Redesigning a small helical binder against a Pedobacter SRPBCC family protein

The target is an SRPBCC family protein from an unclassified Pedobacter, and the sequence used here may be just one of its domains. The structures and binding outcomes below are all computer predictions; none has been measured at the bench.

Target sequence: MKTVESIKRTLTLNAPKEKVWEVLTKDEYTREWYKEFSEGSHAKSDWREGSKITFQDLSGQGIIGVITVLQPHEHLEFRYNGILNKGVEDFESEEAVAVKGFKELYLIKETDGVCTLKIESDMNEEYVQMMEEAWDRALKVLKTLAEG
Starting binder sequence: MEEELDSFERLARRMVEAMREGRPPPLLEFHARVLLAILRDRAENAEDPEERERALRAYEELKRAFAEYVRRERRQ

Predicted complex (target, then binder):
């Protein structure tokens, strides 16, 4: 039985929720903090609830999901269902099945001009420690972008 | 006696073995790229010179194995 763990982080951001949302969803910002996972990583989507979203890097490797929750300035959630391999979508291979159902979520709450950003990201237990390091590096950049 | 390998150096060795054996775990290429980035950063920026040296060796070994692996998969 495959073991899935959820990576969880909570950040305090001295920024309004509208700015935090931009940092999570606008290409000019996401490309800056996604780099900590893989060079050239970027998202492609029309950013509507129920729509497809893809994340891919310079090599054309990536992951495919659906935006399951899109509540502007409050709640963003994806659910993965496949992979992108050199530009080709794959929903059925062992690699694709391995990510199927994985969740990634972002929750923003603002109080007195300061946001709390909660992040949860599902990950295969084998890679959790490595991905936690990648997240910690990425979130430092995210915080700088939000507060700058 | 060297310090025991940290978890990322051990993971790199497992990835190298998987690449050489031809039955890679799912998403091997993606995870290898993430680990290469981490190891490169440690090789360049870690405070401890011994950590920098260990990270560099792991990085170079994984990078070489990964390049060979990708070339083999492309030929199929």

The starting design is a 76-residue minibinder that lays two helices on the target. On helix 1, Phe8 and Leu11 sit against a target helix containing Tyr127, Met130 and Glu133, while Ser7 hydrogen-bonds to the target's Gln129. On helix 2, His31, Val34, Leu35 and Ile38 cover the same Met130 region. Nearer the start of helix 2, Pro26 and Leu27 reach Ile83, on a target strand, and Glu95, Ala98 and Val99, on another target helix. Each variant below is built on the template, meaning the best design so far.

Q: I'd be much obliged if you could tell me whether changing alanine 18 to arginine improves this binder's affinity for the target.
A: Yes, predicted affinity improves, and this variant becomes the template. Alanine 18, on helix 1, has no lasting contact with the target. Arginine 18 forms a salt bridge with the target's Glu126. The likely reason is charge: a positive side chain now faces a negative one where there was nothing before.

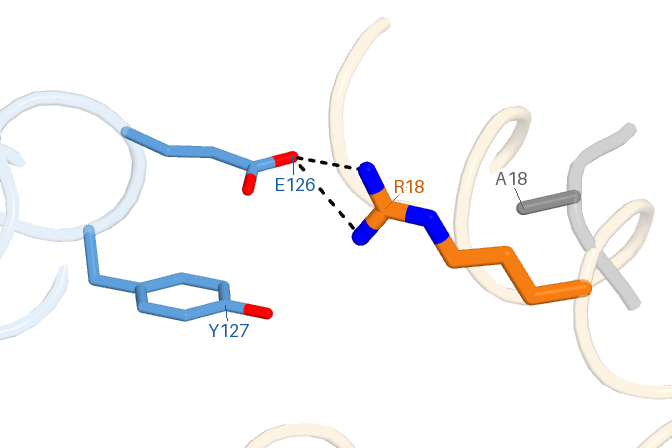
Alanine 18 to arginine, with the old side chain in gray, the new one in orange, and the target's Glu126 and Tyr127 in blue. These views use one predicted model apiece and draw its polar contacts as dashes; the text counts only contacts that most of the models share.

Q: I'm curious whether leucine 27 to phenylalanine, together with glutamate 29 to glutamine, leaves the target bound more firmly than the template does.
A: No, less firmly, by prediction, so the template stays. Both positions are on helix 2. Leucine 27 packs against the target's Gly62 and Ile83; phenylalanine shifts to Ile63 and Val99. Residue 29 stays against Gln61 either way. Phenylalanine's extra bulk may suit this spot poorly, but the pair was tested together.

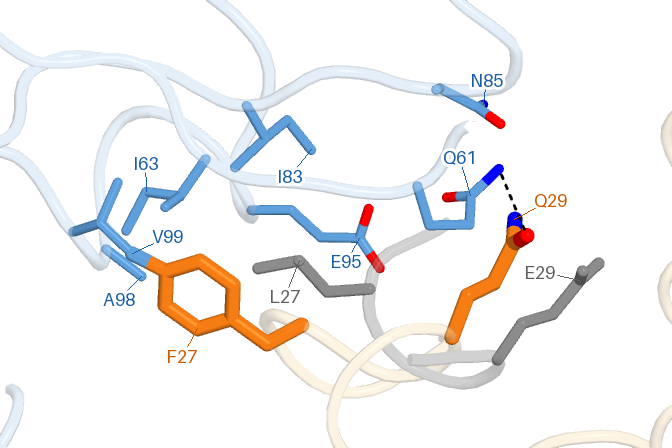
Leucine 27 to phenylalanine and glutamate 29 to glutamine, near the target's Gln61, Ile63, Ile83 and Val99.

Q: Is the variant with phenylalanine 8 to threonine and isoleucine 38 to glutamate a stronger binder than the template?
A: No, it is predicted to be far weaker, and the template is unchanged. Phenylalanine 8, on helix 1, and isoleucine 38, on helix 2, both pack on the target's Met130 and Glu133. The variant has no reliable predicted pose, so its new contacts can't be read. A plausible reason is that two greasy side chains are lost at once, one of them replaced by a negative charge near Glu133.

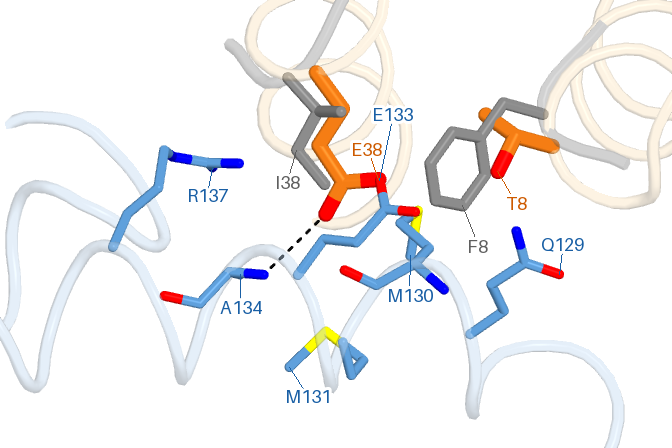
Phenylalanine 8 to threonine and isoleucine 38 to glutamate, near the target's Gln129, Met130 and Glu133.

Q: In which direction does histidine 31 to leucine push binding?
A: Nowhere, according to the prediction; it stays about level, and the template is kept. Histidine 31, on helix 2, packs on the target's Tyr127 and Met130, and leucine packs on the same two residues. That shared footprint probably explains the tie.

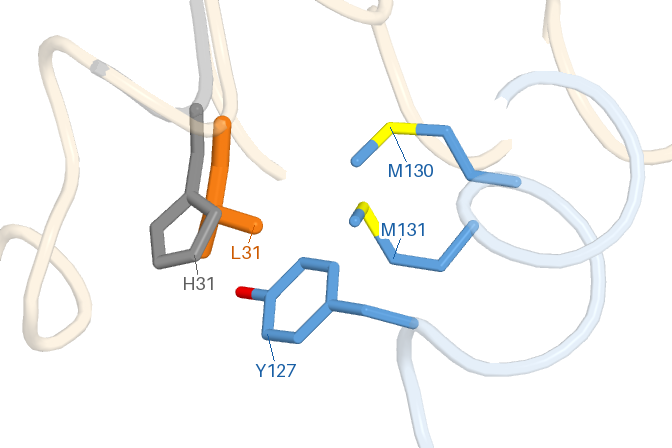
Histidine 31 to leucine, beside the target's Tyr127, Met130 and Met131.

Q: Does affinity for the target improve when glutamate 29 becomes aspartate and aspartate 41 becomes phenylalanine?
A: No, predicted affinity drops sharply, and the template stands. Both sites are on helix 2. Aspartate 29 still touches the target's Gln61, as glutamate did. Aspartate 41 sits near the target's Glu133, a pairing of like charges, yet the phenylalanine that replaces it finds no stable partner. These contacts don't account for so large a loss, and the two mutations can't be separated.

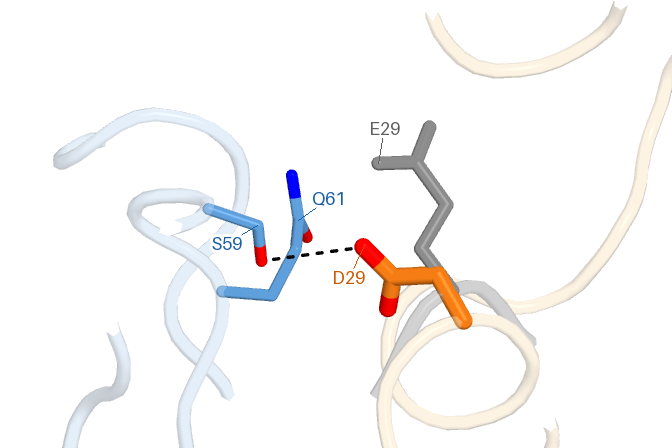
Glutamate 29 to aspartate, near the target's Ser59 and Gln61.

Q: Would arginine 14 to leucine plus proline 26 to leucine hold the target more firmly than the template?
A: No, less firmly, the model predicts, so nothing is carried forward. Arginine 14, on helix 1, has a salt bridge with the target's Glu126; leucine only rests against that residue. At the start of helix 2, proline 26 packs on Asn85 and Glu95 and its backbone hydrogen-bonds to Gln61. Leucine 26 packs on Ile83 and Glu95 instead. Losing the charge pair at Glu126 is a reasonable suspect, though not an isolated one.

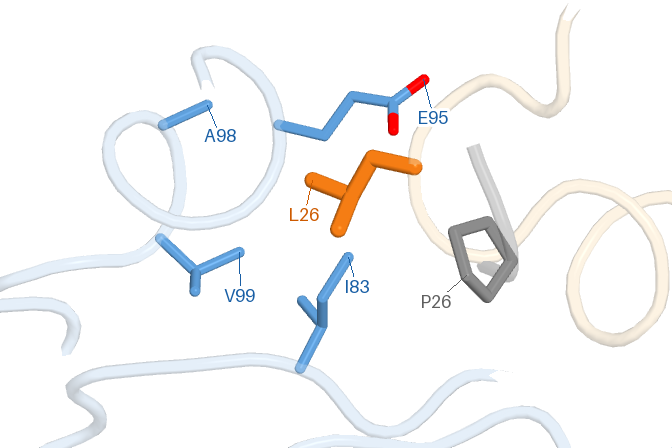
Proline 26 to leucine, near the target's Ile83, Glu95, Ala98 and Val99.

Q: Is the variant carrying phenylalanine 8 to threonine and leucine 27 to tyrosine the stronger binder?
A: No, it is predicted to be much weaker, and the template remains. Tyrosine 27 keeps leucine's contacts with the target's Gly62 and Ile83 and adds Ile63, with a backbone hydrogen bond to Glu95. Threonine 8, by contrast, makes only slight contact with Met130 and Glu133, where phenylalanine packed firmly. Threonine is probably too small to fill that space.

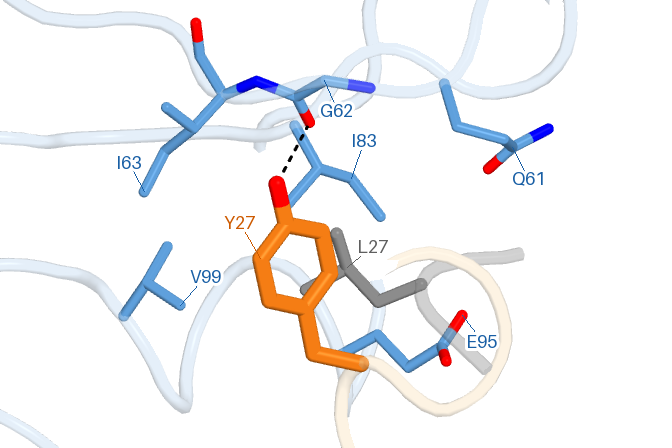
Leucine 27 to tyrosine, near the target's Gly62, Ile63, Ile83 and Glu95.

Q: Which way does binding move with proline 25 to phenylalanine and aspartate 41 to asparagine?
A: Downward, in the prediction, and the template holds. Proline 25, in the loop before helix 2, packs on the target's Glu95; phenylalanine turns to Tyr127 instead. Asparagine 41 removes a negative charge near Glu133 but gains no lasting contact. Nothing in these contacts clearly explains the loss.

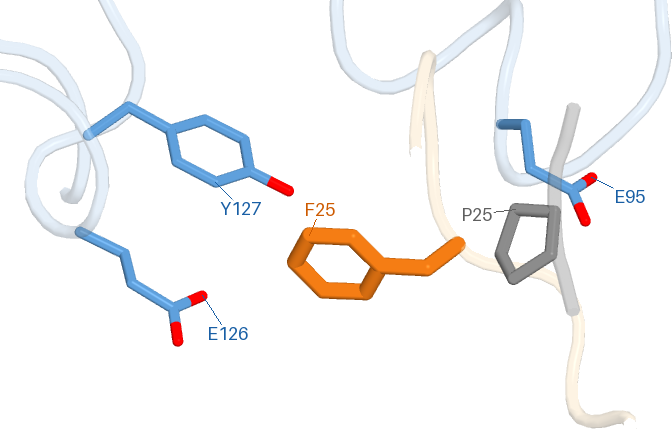
Proline 25 to phenylalanine, near the target's Glu95, Glu126 and Tyr127.

Q: Can you tell me whether alanine 37 to valine raises affinity for the target?
A: No, predicted affinity is about steady, so the template is retained. Alanine 37, on helix 2, only grazes the target's Arg137, whereas valine packs on Glu36. Elsewhere, the binder's Arg42 loses its salt bridge with Glu133 while Asp41 comes to rest on Arg137. Such small gains and losses may simply cancel.

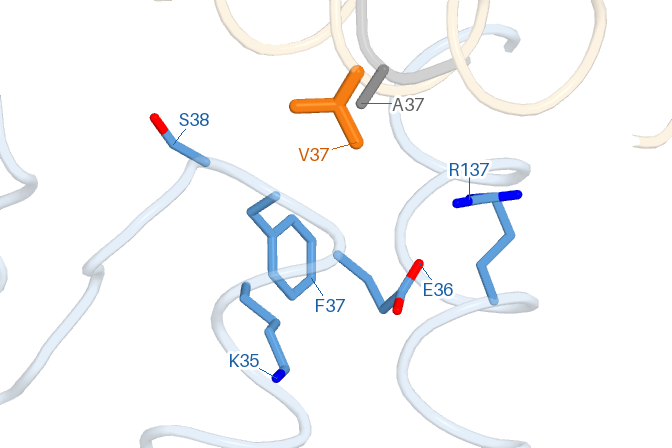
Alanine 37 to valine, near the target's Glu36 and Arg137.

Q: Do leucine 11 to glutamine and alanine 37 to phenylalanine together give a firmer hold than the template's?
A: No, a weaker one is expected, and the template stays put. Leucine 11, on helix 1, packs on the target's Glu126, Tyr127 and Met130. Glutamine 11 has only light contact with Gln129 and Met130. Phenylalanine 37 does gain packing on Glu36 and Arg137. Swapping a greasy side chain for a polar one against Tyr127 and Met130 is a likely cost.

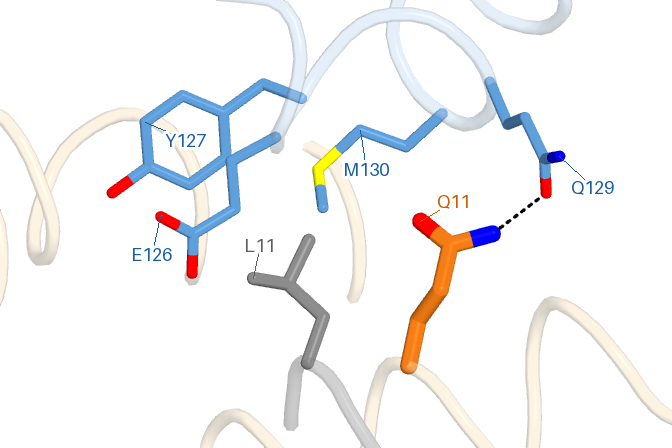
Leucine 11 to glutamine, near the target's Glu126, Tyr127, Gln129 and Met130.

Q: Is the variant with proline 25 to aspartate and proline 26 to valine a stronger binder than the template?
A: Yes, it is predicted to be stronger, and it becomes the new template. Aspartate 25 has little contact with the target's Glu95, where proline packed. Valine 26 packs on Gln61, Ile83 and Asn85, while proline's backbone hydrogen bond to Gln61 disappears. The contacts don't settle why this helps: leucine 26 also reached Ile83, in a pair that fared worse.

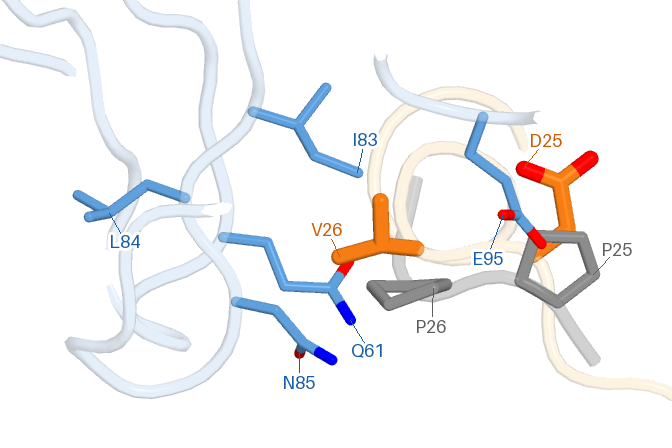
Proline 25 to aspartate and proline 26 to valine, near the target's Gln61, Ile83, Asn85 and Glu95.

Q: In which direction do arginine 14 to glutamine and arginine 18 to leucine push binding?
A: Downward, by prediction, leaving the template as it was. Both arginines, on helix 1, form salt bridges with the target's Glu126, and arginine 18 also hydrogen-bonds to Tyr127. Neither replacement makes a lasting contact. The simplest reading is that Glu126 loses both of its positive partners.

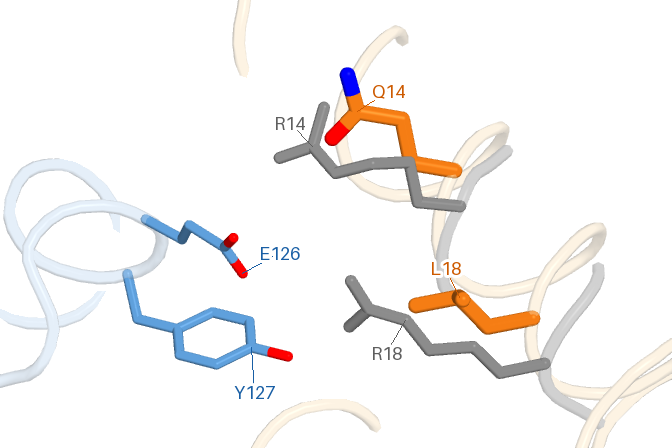
Arginine 14 to glutamine and arginine 18 to leucine, near the target's Glu126 and Tyr127.

Q: What becomes of affinity when arginine 18 changes to isoleucine and arginine 33 to tyrosine?
A: It is predicted to fall steeply, so the template is kept. Isoleucine 18 has no stable contact in place of arginine's links to the target's Glu126 and Tyr127. On helix 2, arginine 33 lightly touches Ser38, Asp57 and Ser59, and tyrosine only Ser38. An uncharged side chain facing Glu126 probably contributes, though the pair hides each mutation's share.

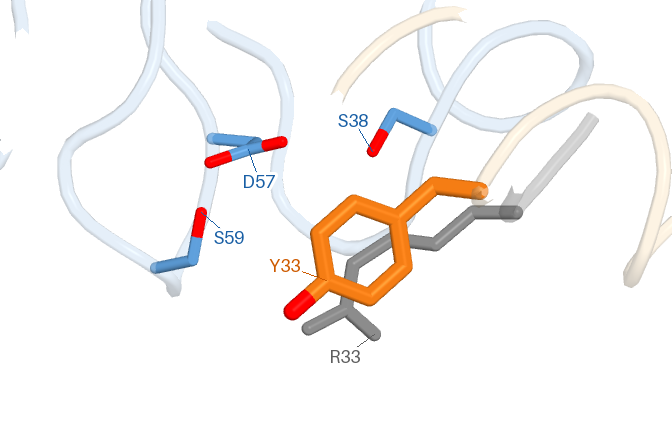
Arginine 33 to tyrosine, near the target's Ser38, Asp57 and Ser59.

Q: I'd welcome your view: do arginine 14 to asparagine and leucine 35 to isoleucine make the target bound more firmly?
A: No, far less firmly, in the prediction, and the template is unchanged. Arginine 14 pairs with the target's Glu126, and leucine 35, on helix 2, packs on Met130. The variant's pose is too uncertain to show what replaces those contacts. Loss of the charge at position 14 may matter, but leucine 35 can't be ruled out.

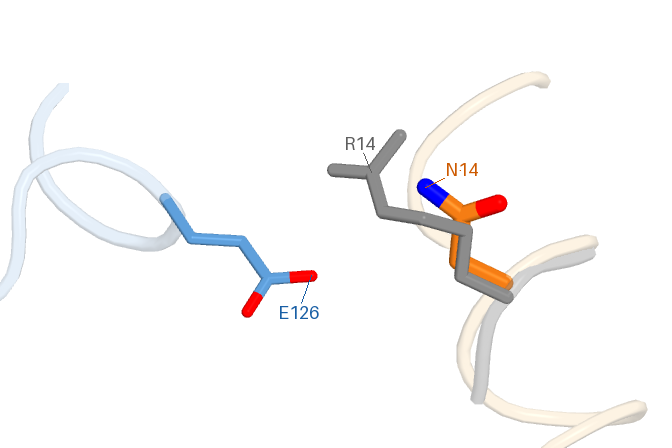
Arginine 14 to asparagine, near the target's Glu126.

Q: Is a binder with phenylalanine 30 to methionine and isoleucine 38 to histidine stronger than the template?
A: No, it is predicted to be weaker, and the template stays. Phenylalanine 30, on helix 2, packs on the target's Phe37, Ser38 and Met131; methionine moves to Gly62 and Ile63. Histidine 38 trades isoleucine's packing on Met130 and Glu133 for a hydrogen bond to Glu133. Giving up a greasy contact with Met130 is one likely cost.

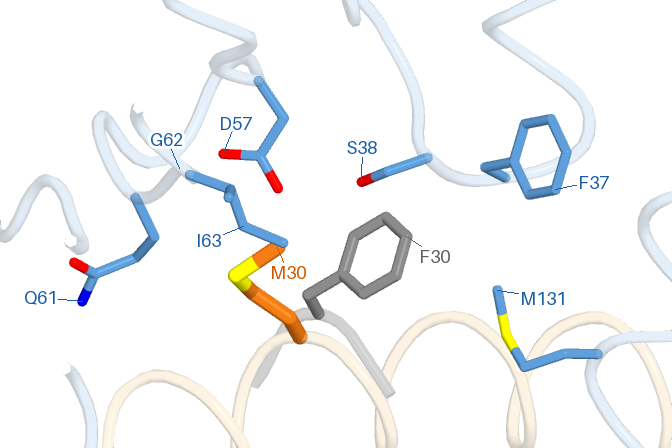
Phenylalanine 30 to methionine, near the target's Phe37, Ser38, Gly62, Ile63 and Met131.

Q: Which way do phenylalanine 30 to isoleucine and alanine 37 to asparagine take binding?
A: Upward, the prediction says, and this variant becomes the template. Isoleucine 30 leaves the target's Phe37, Ser38 and Met131 and packs on Gly62. Asparagine 37 hydrogen-bonds to the backbone of Glu36, where alanine had no such bond. That added polar contact may help, but the two mutations were not tried apart.

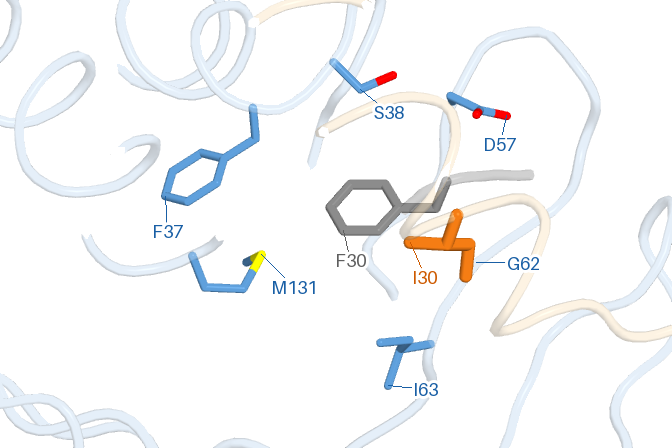
Phenylalanine 30 to isoleucine, near the target's Phe37, Ser38, Gly62 and Met131.

Q: Does glutamate 29 to glutamine improve the binder's affinity for the target?
A: No, predicted affinity is about the same, and the template is kept. Glutamate 29 hydrogen-bonds to the target's Gln61, and so does glutamine, which also packs on it. Both side chains are polar and similar in size, which fits the tie. It also hints that phenylalanine 27 caused most of the loss when these two mutations were paired, although that was on an earlier template.

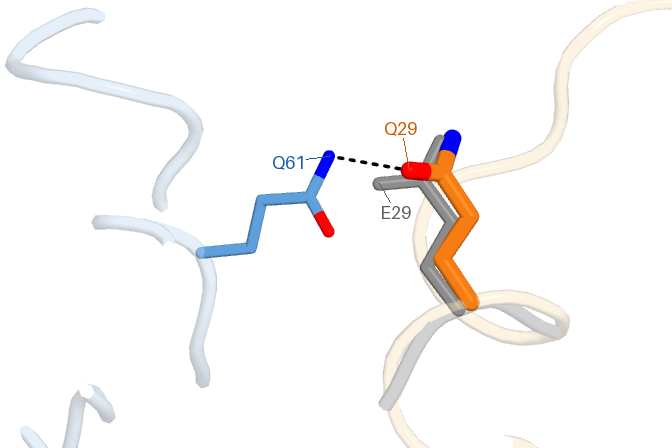
Glutamate 29 to glutamine, beside the target's Gln61.

The best design overall is therefore the one with arginine 18, aspartate 25, valine 26, isoleucine 30 and asparagine 37. It is predicted to bind far better than the start.

Final binder sequence: MEEELDSFERLARRMVERMREGRPDVLLEIHARVLLNILRDRAENAEDPEERERALRAYEELKRAFAEYVRRERRQ

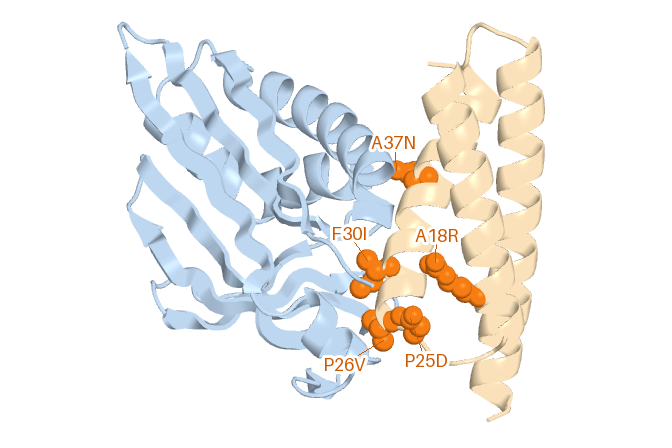
The whole final complex, with the target in pale blue, the binder in pale orange, and the side chains that differ from the start as orange spheres.

What does this target want from a binder? The predictions favor a greasy core over Met130, with phenylalanine at 8, leucine at 11 and isoleucine at 38. Every polar or smaller replacement tried there fared worse, though always alongside another mutation. Position 31 is more forgiving, since histidine and leucine score alike.

Beside that core, Glu126 favors positive charge. Arginine 18 helped on its own, and every variant that removed arginine 14 or 18 lost ground, again in pairs. Near Gln61 and Ile83, the predictions favor leucine at 27 over the larger phenylalanine and tyrosine, and valine at 26 alongside aspartate 25. Position 29 accepts glutamate or glutamine. Isoleucine 30 and asparagine 37 work as a pair, with their separate shares unknown.

The predictions advise against polar side chains facing Met130, uncharged ones facing Glu126, and replacing aspartate 41 without good reason: both attempts did worse, though neither tested it alone. They also caution against counting contacts, because several variants gained new ones and still lost ground.